Student: The target is a peptidase inhibitor of family I36 from Sinosporangium, possibly just one domain of it: MKLKKWAGMFSAATLLTAGALAGMAGTAHAIPEQCSTTQNGPSSATSYCATGTGQHRVVVAFVHANPWIGIGVIEGPWADVGSSSTINVLGTIRHVTILKR

The starting minibinder is: PPYRHFRFSPALMRAVRRMGTRRARRIERLMRLMQRRLGGRPSREDWREVRREYRRFQREVRREGEDESTWSEEELRMLRLLRHVYEELMRRQ

Predicted starting complex, target first:
Amino acid sequence: MKLKKWAGMFSAATLLTAGALAGMAGTAHAIPEQCSTTQNGPSSATSYCATGTGQHRVVVAFVHANPWIGIGVIEGPWADVGSSSTINVLGTIRHVTILKR
Amino acid sequence: PPYRHFRFSPALMRAVRRMGTRRARRIERLMRLMQRRLGGRPSREDWREVRREYRRFQREVRREGEDESTWSEEELRMLRLLRHVYEELMRRQ
Repeated sequence: MKLKKWAGMFSAATLLTAGALAGMAGTAHAIPEQCSTTQNGPSSATSYCATGTGQHRVVVAFVHANPWIGIGVIEGPWADVGSSSTINVLGTIRHVTILKR
Repeated sequence: PPYRHFRFSPALMRAVRRMGTRRARRIERLMRLMQRRLGGRPSREDWREVRREYRRFQREVRREGEDESTWSEEELRMLRLLRHVYEELMRRQ
């Protein structure tokens, strides 16, 4: 009997916190979450996001195969959460990151 | 020309601009400078100017972002990308 009353009080406080977070999520727009980037090989990379909403894309910095061209920065296609974004470049990838929207 | 053709893609530049923060604008300004000076046939003066401006940028970032918890994840990703590109360019000048 007494333990149930105390559990109810904790539950009410939790609900208030959840309400506030839901409000913030609605105004911040959906963001892909649980994201990873993978370099599939020296010239290929992928981004993937498992949860959330919205879109993501892989971004790479790479050294071009033609040494006189030097460094490039390019993006893969926009992909939905649950789908992958993959890029292949004519060179060697040095850095992989992700854009979200 | 058969020279270095460094550039940030237009889509990336737009993404940085859309972030709309003062930090994002500083990142974008440095990216535009690097592209302008190093995108063709950079002279010794161009390399020197880019190094000078990058050091200035680093000092500004340190002053504003000594507590990295105030930077958004997106801002930090772009800062890291910019740093990696700069370092690679300097290795290859």

How does it sit?

Tutor: The structures and all changes in binding here are computed, not measured. The binder's Phe6 and Phe8 lie against Ile71 and Val73 on a target strand, while its first helix covers target Leu99. Its fourth helix runs across target Ile98, His95, Val63 and Ile71, with binder Glu88 forming a salt bridge to target Arg94.

Student: What does the first step, Phe6Leu with Arg80Glu, do?

Tutor: Predicted affinity is much higher, so this becomes the working design. Leu6 rests on target Ile71 as the phenylalanine did. In the fourth helix, Glu80 lies against target His95, which the arginine only grazed. The pose shifts, and binder His5 and Arg7 gain backbone hydrogen bonds to the target strand at Ile71 and Val73. That pairing may explain the gain, but neither substitution can be credited alone.

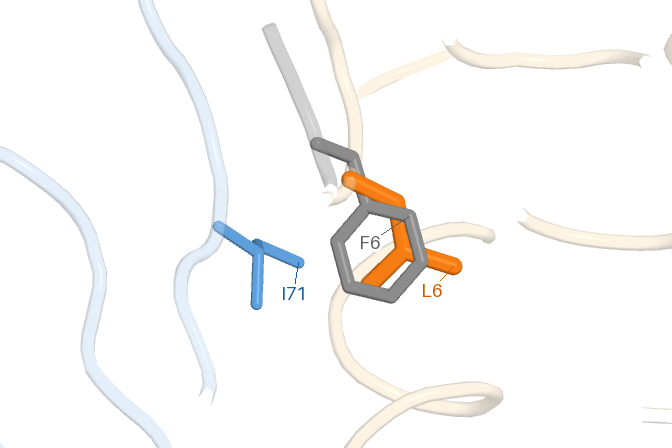
Phe6Leu beside target Ile71, with the old binder laid onto the new pose, the old side chain gray, the new one orange and target residues blue. Dashes in these pictures mark polar contacts in a single prediction; some don't hold up in repeat predictions, and the text doesn't count them.

Student: And Leu81Tyr?

Tutor: It is predicted to bind far worse. Leu81, in the fourth helix, sits against target Val73 and His95. With tyrosine there is no reliable pose to interpret, though a large ring may simply not fit. Leucine stays.

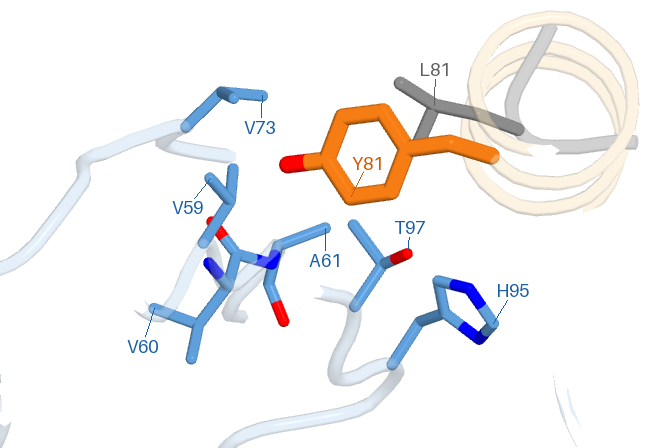
Leu81Tyr with target Val59, Ala61, Val73 and His95.

Student: What about Leu6Thr with Leu81Phe?

Tutor: Predicted affinity drops sharply, and both are discarded. The smaller, more polar Thr6 hardly reaches target Ile71. Phe81 spreads onto target Val59, Val60, Ala61 and Thr97, but binder Glu80 leaves target His95. Crowding at 81 would fit the tyrosine result too, although the threonine could also be responsible.

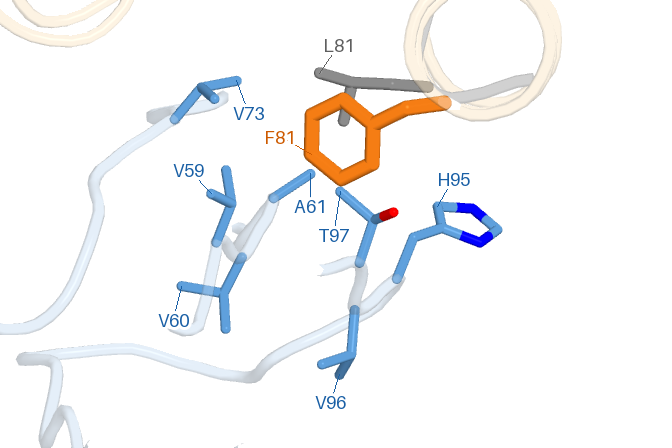
Leu81Phe with target Val59, Ala61, Val73, His95 and Thr97.

Student: What happens with His5Leu?

Tutor: Predicted binding is about the same, so histidine remains. This loop position bonds to target Ile71 through its backbone, which leucine does equally. Binder Arg92 loses a hydrogen bond to the backbone of target Pro67, at no evident cost.

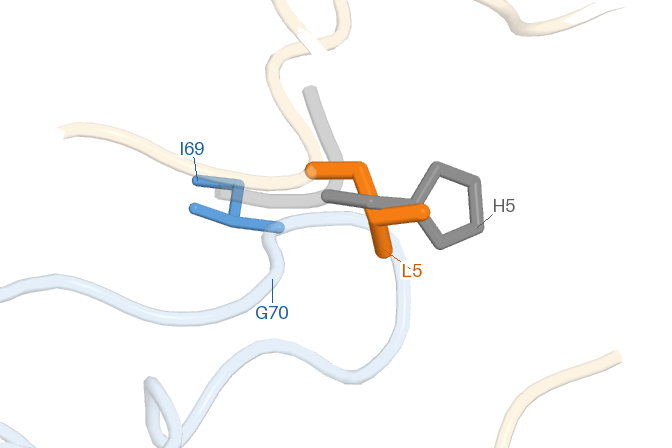
His5Leu near target Ile69 and Gly70.

Student: And Glu80Gln with Leu89Gln?

Tutor: That pair is predicted to bind much worse and is dropped. The uncharged Gln80 only brushes target His95, and binder His84 loses its hydrogen bond to that histidine. The Arg92 bond to target Pro67 also goes. Gln89, further along the helix, still meets target Ile71, but offers a polar amide to a hydrocarbon side chain. Either substitution could be costly.

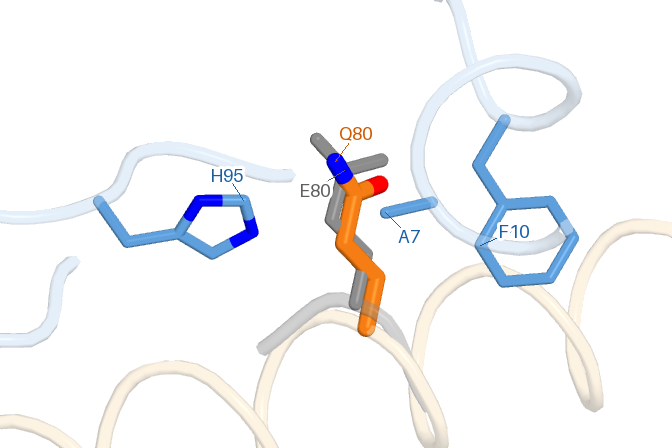
Glu80Gln with target His95 and Phe10.

Student: How does Glu74Asn fare?

Tutor: Predicted affinity is higher, and it joins the working design. Glu74, early in the fourth helix, had no lasting contact. Asn74 rests on target Leu99 and hydrogen-bonds to the backbone of target Lys100, so a short, neutral amide seems to suit this strand. As the pose shifts, binder Leu12, Glu73 and Met78 settle against target Val59, Lys100 and Leu99, respectively.

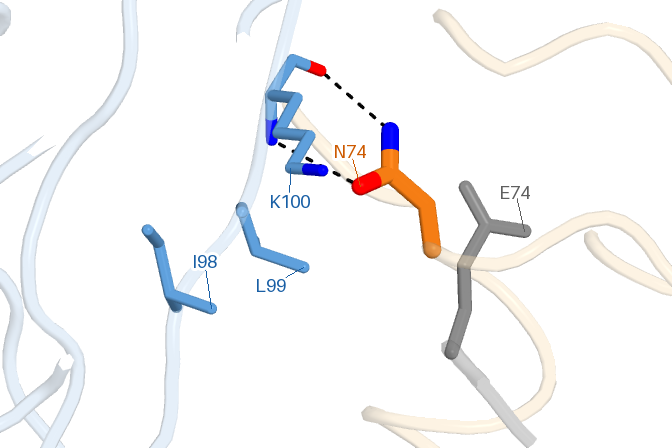
Glu74Asn with target Ile98, Leu99 and Lys100.

Student: What of Asp67Gln with Arg92Ile?

Tutor: Predicted affinity hardly moves, and neither is kept. Binder loop position 67 makes no persistent contact either way. At the end of the fourth helix, isoleucine takes over the arginine's contact with target Ile71 in a shifted pose.

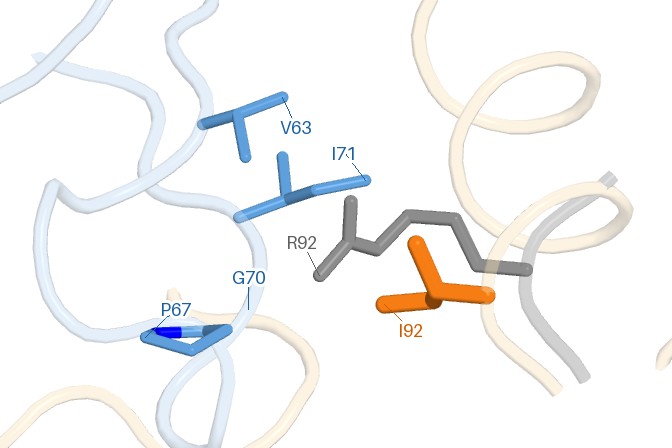
Arg92Ile with target Val63, Pro67 and Ile71.

Student: Arg7Glu reverses a charge. What follows?

Tutor: It is predicted to bind about as well, so arginine stays. The pose shifts, yet this strand position keeps its hydrogen bonds to target Ile71 and Val73. They come from the backbone, which probably explains the indifference to charge.

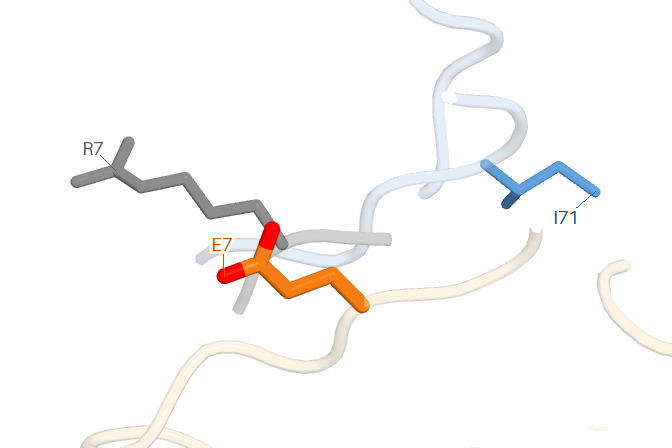
Arg7Glu beside target Ile71.

Student: And Arg92Asn?

Tutor: There is no real change in predicted affinity, and it is not adopted. The pose shifts and the shorter asparagine lets go of target Ile71, suggesting that this contact from 92 is dispensable.

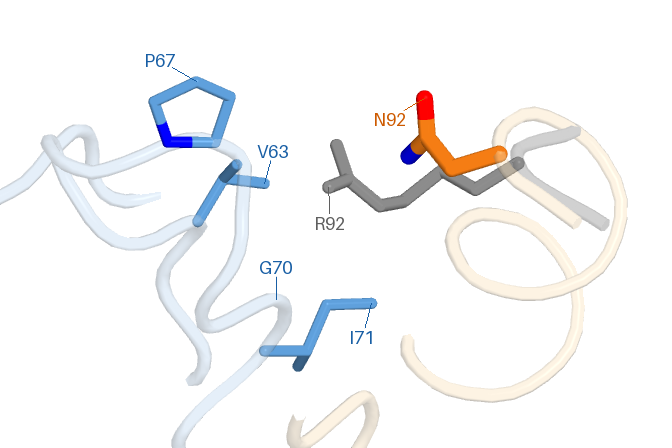
Arg92Asn with target Val63, Pro67 and Ile71.

Student: What does Tyr3Val do?

Tutor: Predicted binding holds level, and tyrosine is retained. Both side chains lean on target Trp68 from the binder's opening loop, so an aromatic ring appears unnecessary there.

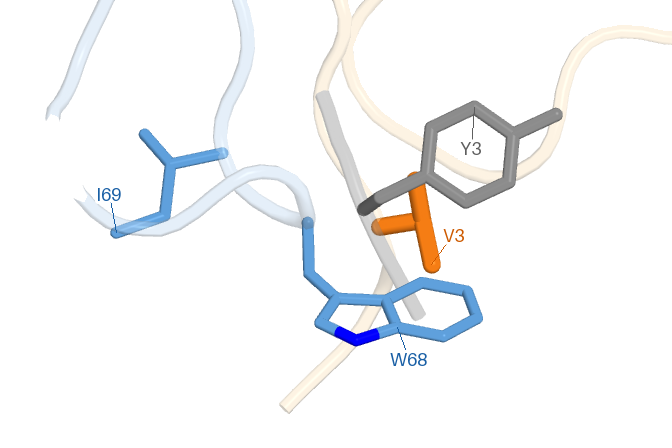
Tyr3Val with target Trp68 and Ile69.

Student: How about Phe8Ile with Arg62Tyr?

Tutor: The pair is predicted to bind much as before and is left out. Ile8 keeps the hydrophobic contact with target Val73, while position 62, in the third helix, stays unengaged. Binder Arg77 gains a hydrogen bond to target Thr97, and binder Leu12 slips off target Val73.

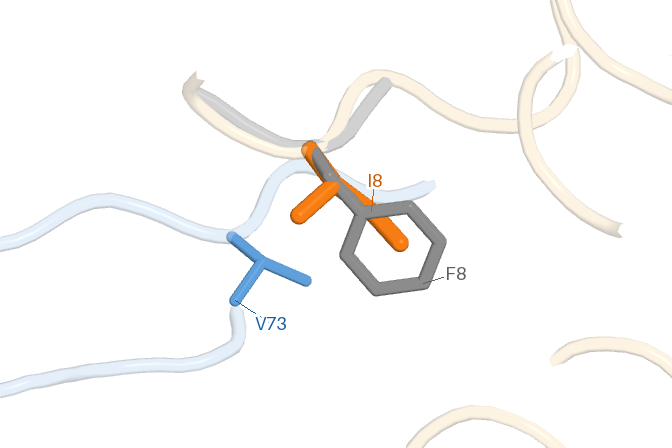
Phe8Ile against target Val73.

Student: And Glu73Thr?

Tutor: Predicted affinity is essentially unchanged, so glutamate stays. Binder Glu73 forms a salt bridge with target Lys100, whereas threonine scarcely touches it in the shifted pose. Water may compete for those charges, leaving the bridge worth little.

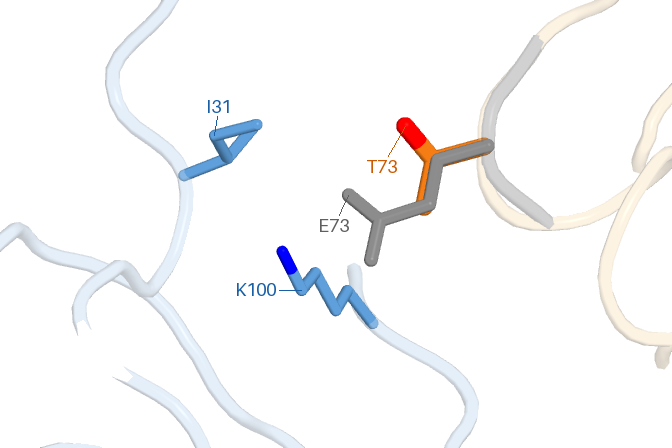
Glu73Thr with target Ile31 and Lys100.

Student: What comes of Arg4Ile with Arg92Asp?

Tutor: Predicted binding is comparable, and the working design stands. Ile4 preserves the loop's backbone hydrogen bonds to target Trp68 and Gly70. Asp92 loses target Ile71, as asparagine did. The pose shifts and binder Pro2 reaches target Ile69 and Gly70, without net benefit.

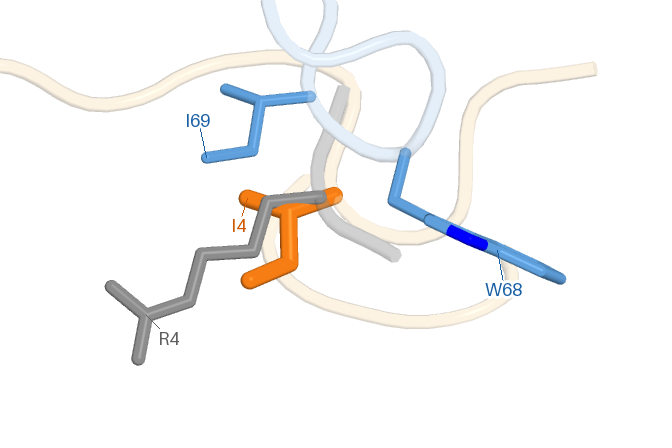
Arg4Ile with target Trp68 and Ile69.

Student: And Ala11Val with Glu66Phe?

Tutor: They make little difference to predicted affinity and are set aside. In the first helix, the larger Val11 presses on target Glu75, which alanine only skimmed. Loop position 66 has no stable contact before or after. The pose shifts, taking binder Arg92 off target Ile71.

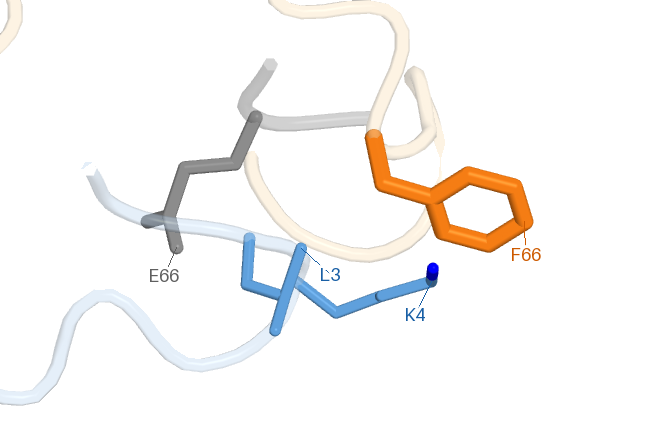
Glu66Phe with target Leu3 and Lys4, the old binder laid onto the new pose.

Student: What about Ala15Asp with Val85Trp?

Tutor: Predicted affinity is far lower, so both are rejected. Asp15, in the first helix, turns a faint contact with target Arg57 into a salt bridge. Trp85, in the fourth, presses on target Ala61, Ile71 and Val73, which valine only just reached. But the pose shifts: binder Glu88 loses target Val63 and Ile71, and binder Leu89 loses Ile71 too. The bulky ring may wedge the helix away, though the aspartate could contribute.

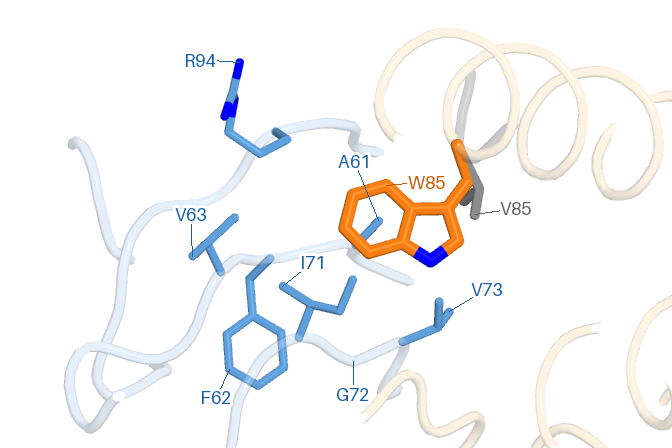
Val85Trp with target Ala61, Val63, Ile71 and Val73, the old binder laid onto the new pose.

Student: And Met78Trp with Glu80His?

Tutor: This design is predicted to bind worse and is not carried forward. Trp78 meets target Leu99 as methionine did, but binder Asn74 loses its contact with that leucine. His80, like arginine and glutamine there, makes only glancing contact with target His95. Binder Leu12 gains target Ile74 and Glu75, and binder Arg92 gains target Val63, evidently without compensating. The substitutions' effects cannot be separated.

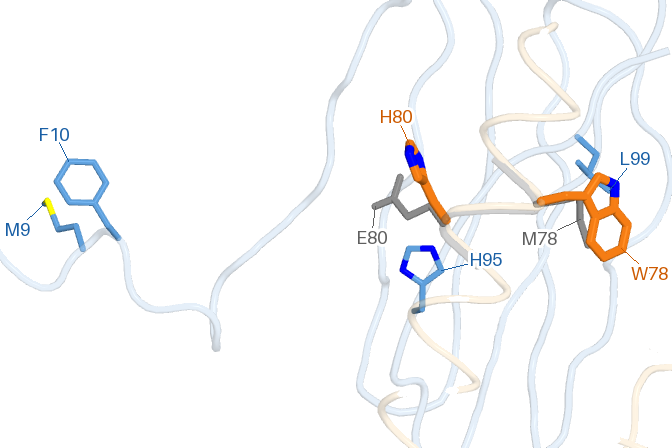
Glu80His and Met78Trp with target His95 and Leu99.

Student: How do Arg62Phe and Asp67Gln do?

Tutor: Predicted affinity stays roughly where it was, and neither is taken up. Phe62 just grazes target Lys4, where arginine had no regular contact, and Gln67 again finds no partner. Both seem peripheral to the interface.

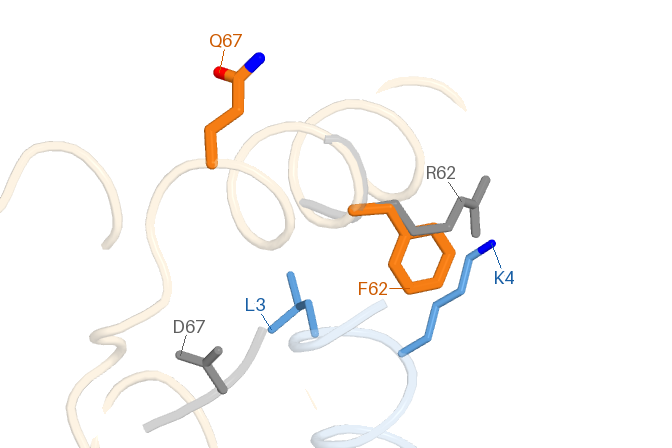
Arg62Phe and Asp67Gln with target Leu3 and Lys4, the old binder laid onto the new pose.

Student: And Arg7Tyr?

Tutor: It is predicted to bind similarly, so arginine remains. Tyrosine keeps the backbone bonds to target Ile71 and Val73 and adds a contact with target Ile74, which brings no clear advantage.

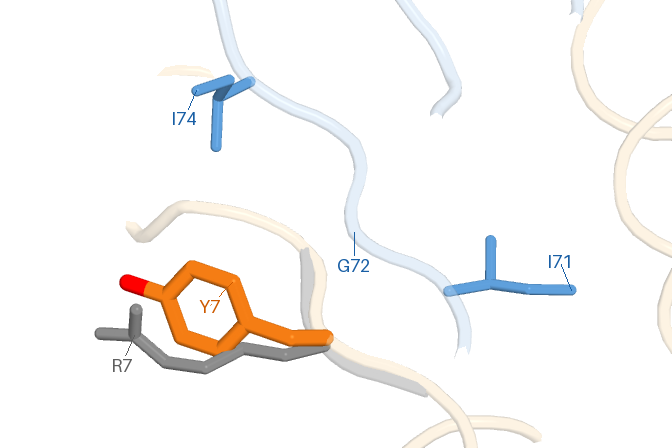
Arg7Tyr with target Ile71, Gly72 and Ile74.

Student: Which design is best overall?

Tutor: The one carrying Phe6Leu, Arg80Glu and Glu74Asn. It is predicted to bind far better than the start, with a confidently modelled interface: PPYRHLRFSPALMRAVRRMGTRRARRIERLMRLMQRRLGGRPSREDWREVRREYRRFQREVRREGEDESTWSENELRMLELLRHVYEELMRRQ

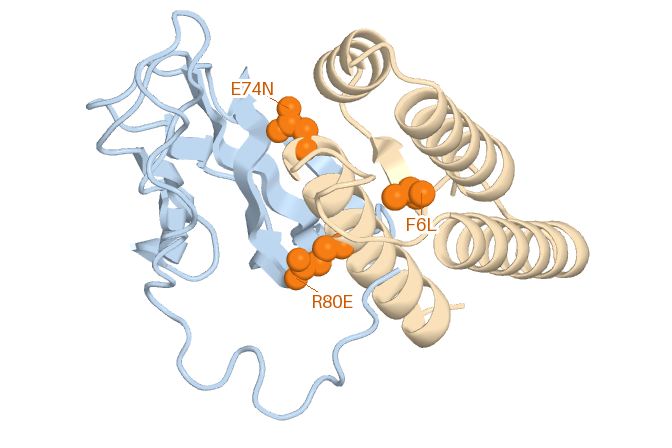
The final complex, with the target pale blue, the binder pale orange and side chains that differ from the start as orange spheres.

Student: So what does this target want from a binder?

Tutor: The predictions favor backbone pairing from binder positions 4, 5, 7 and 9 along the target's Trp68 to Val73 stretch, with tolerant side chains at 4, 5 and 7. Hydrophobic residues at 6, 8 and 89 cover target Ile71 and Val73. In the fourth helix, they favor Asn74 against target Leu99 and Lys100, and Glu80, Leu81 and His84 around target His95, with Glu88 reaching target Arg94.

They argue against tyrosine at 81. More tentatively, since these came in pairs, they disfavor other large rings at 78, 81 and 85, polar residues at 6 and 89, aspartate at 15, and replacing Glu80. Substitutions at 3, 62, 66, 67, 73 and 92 make little predicted difference. An added contact or salt bridge seems worth little if the fourth helix loses its fit.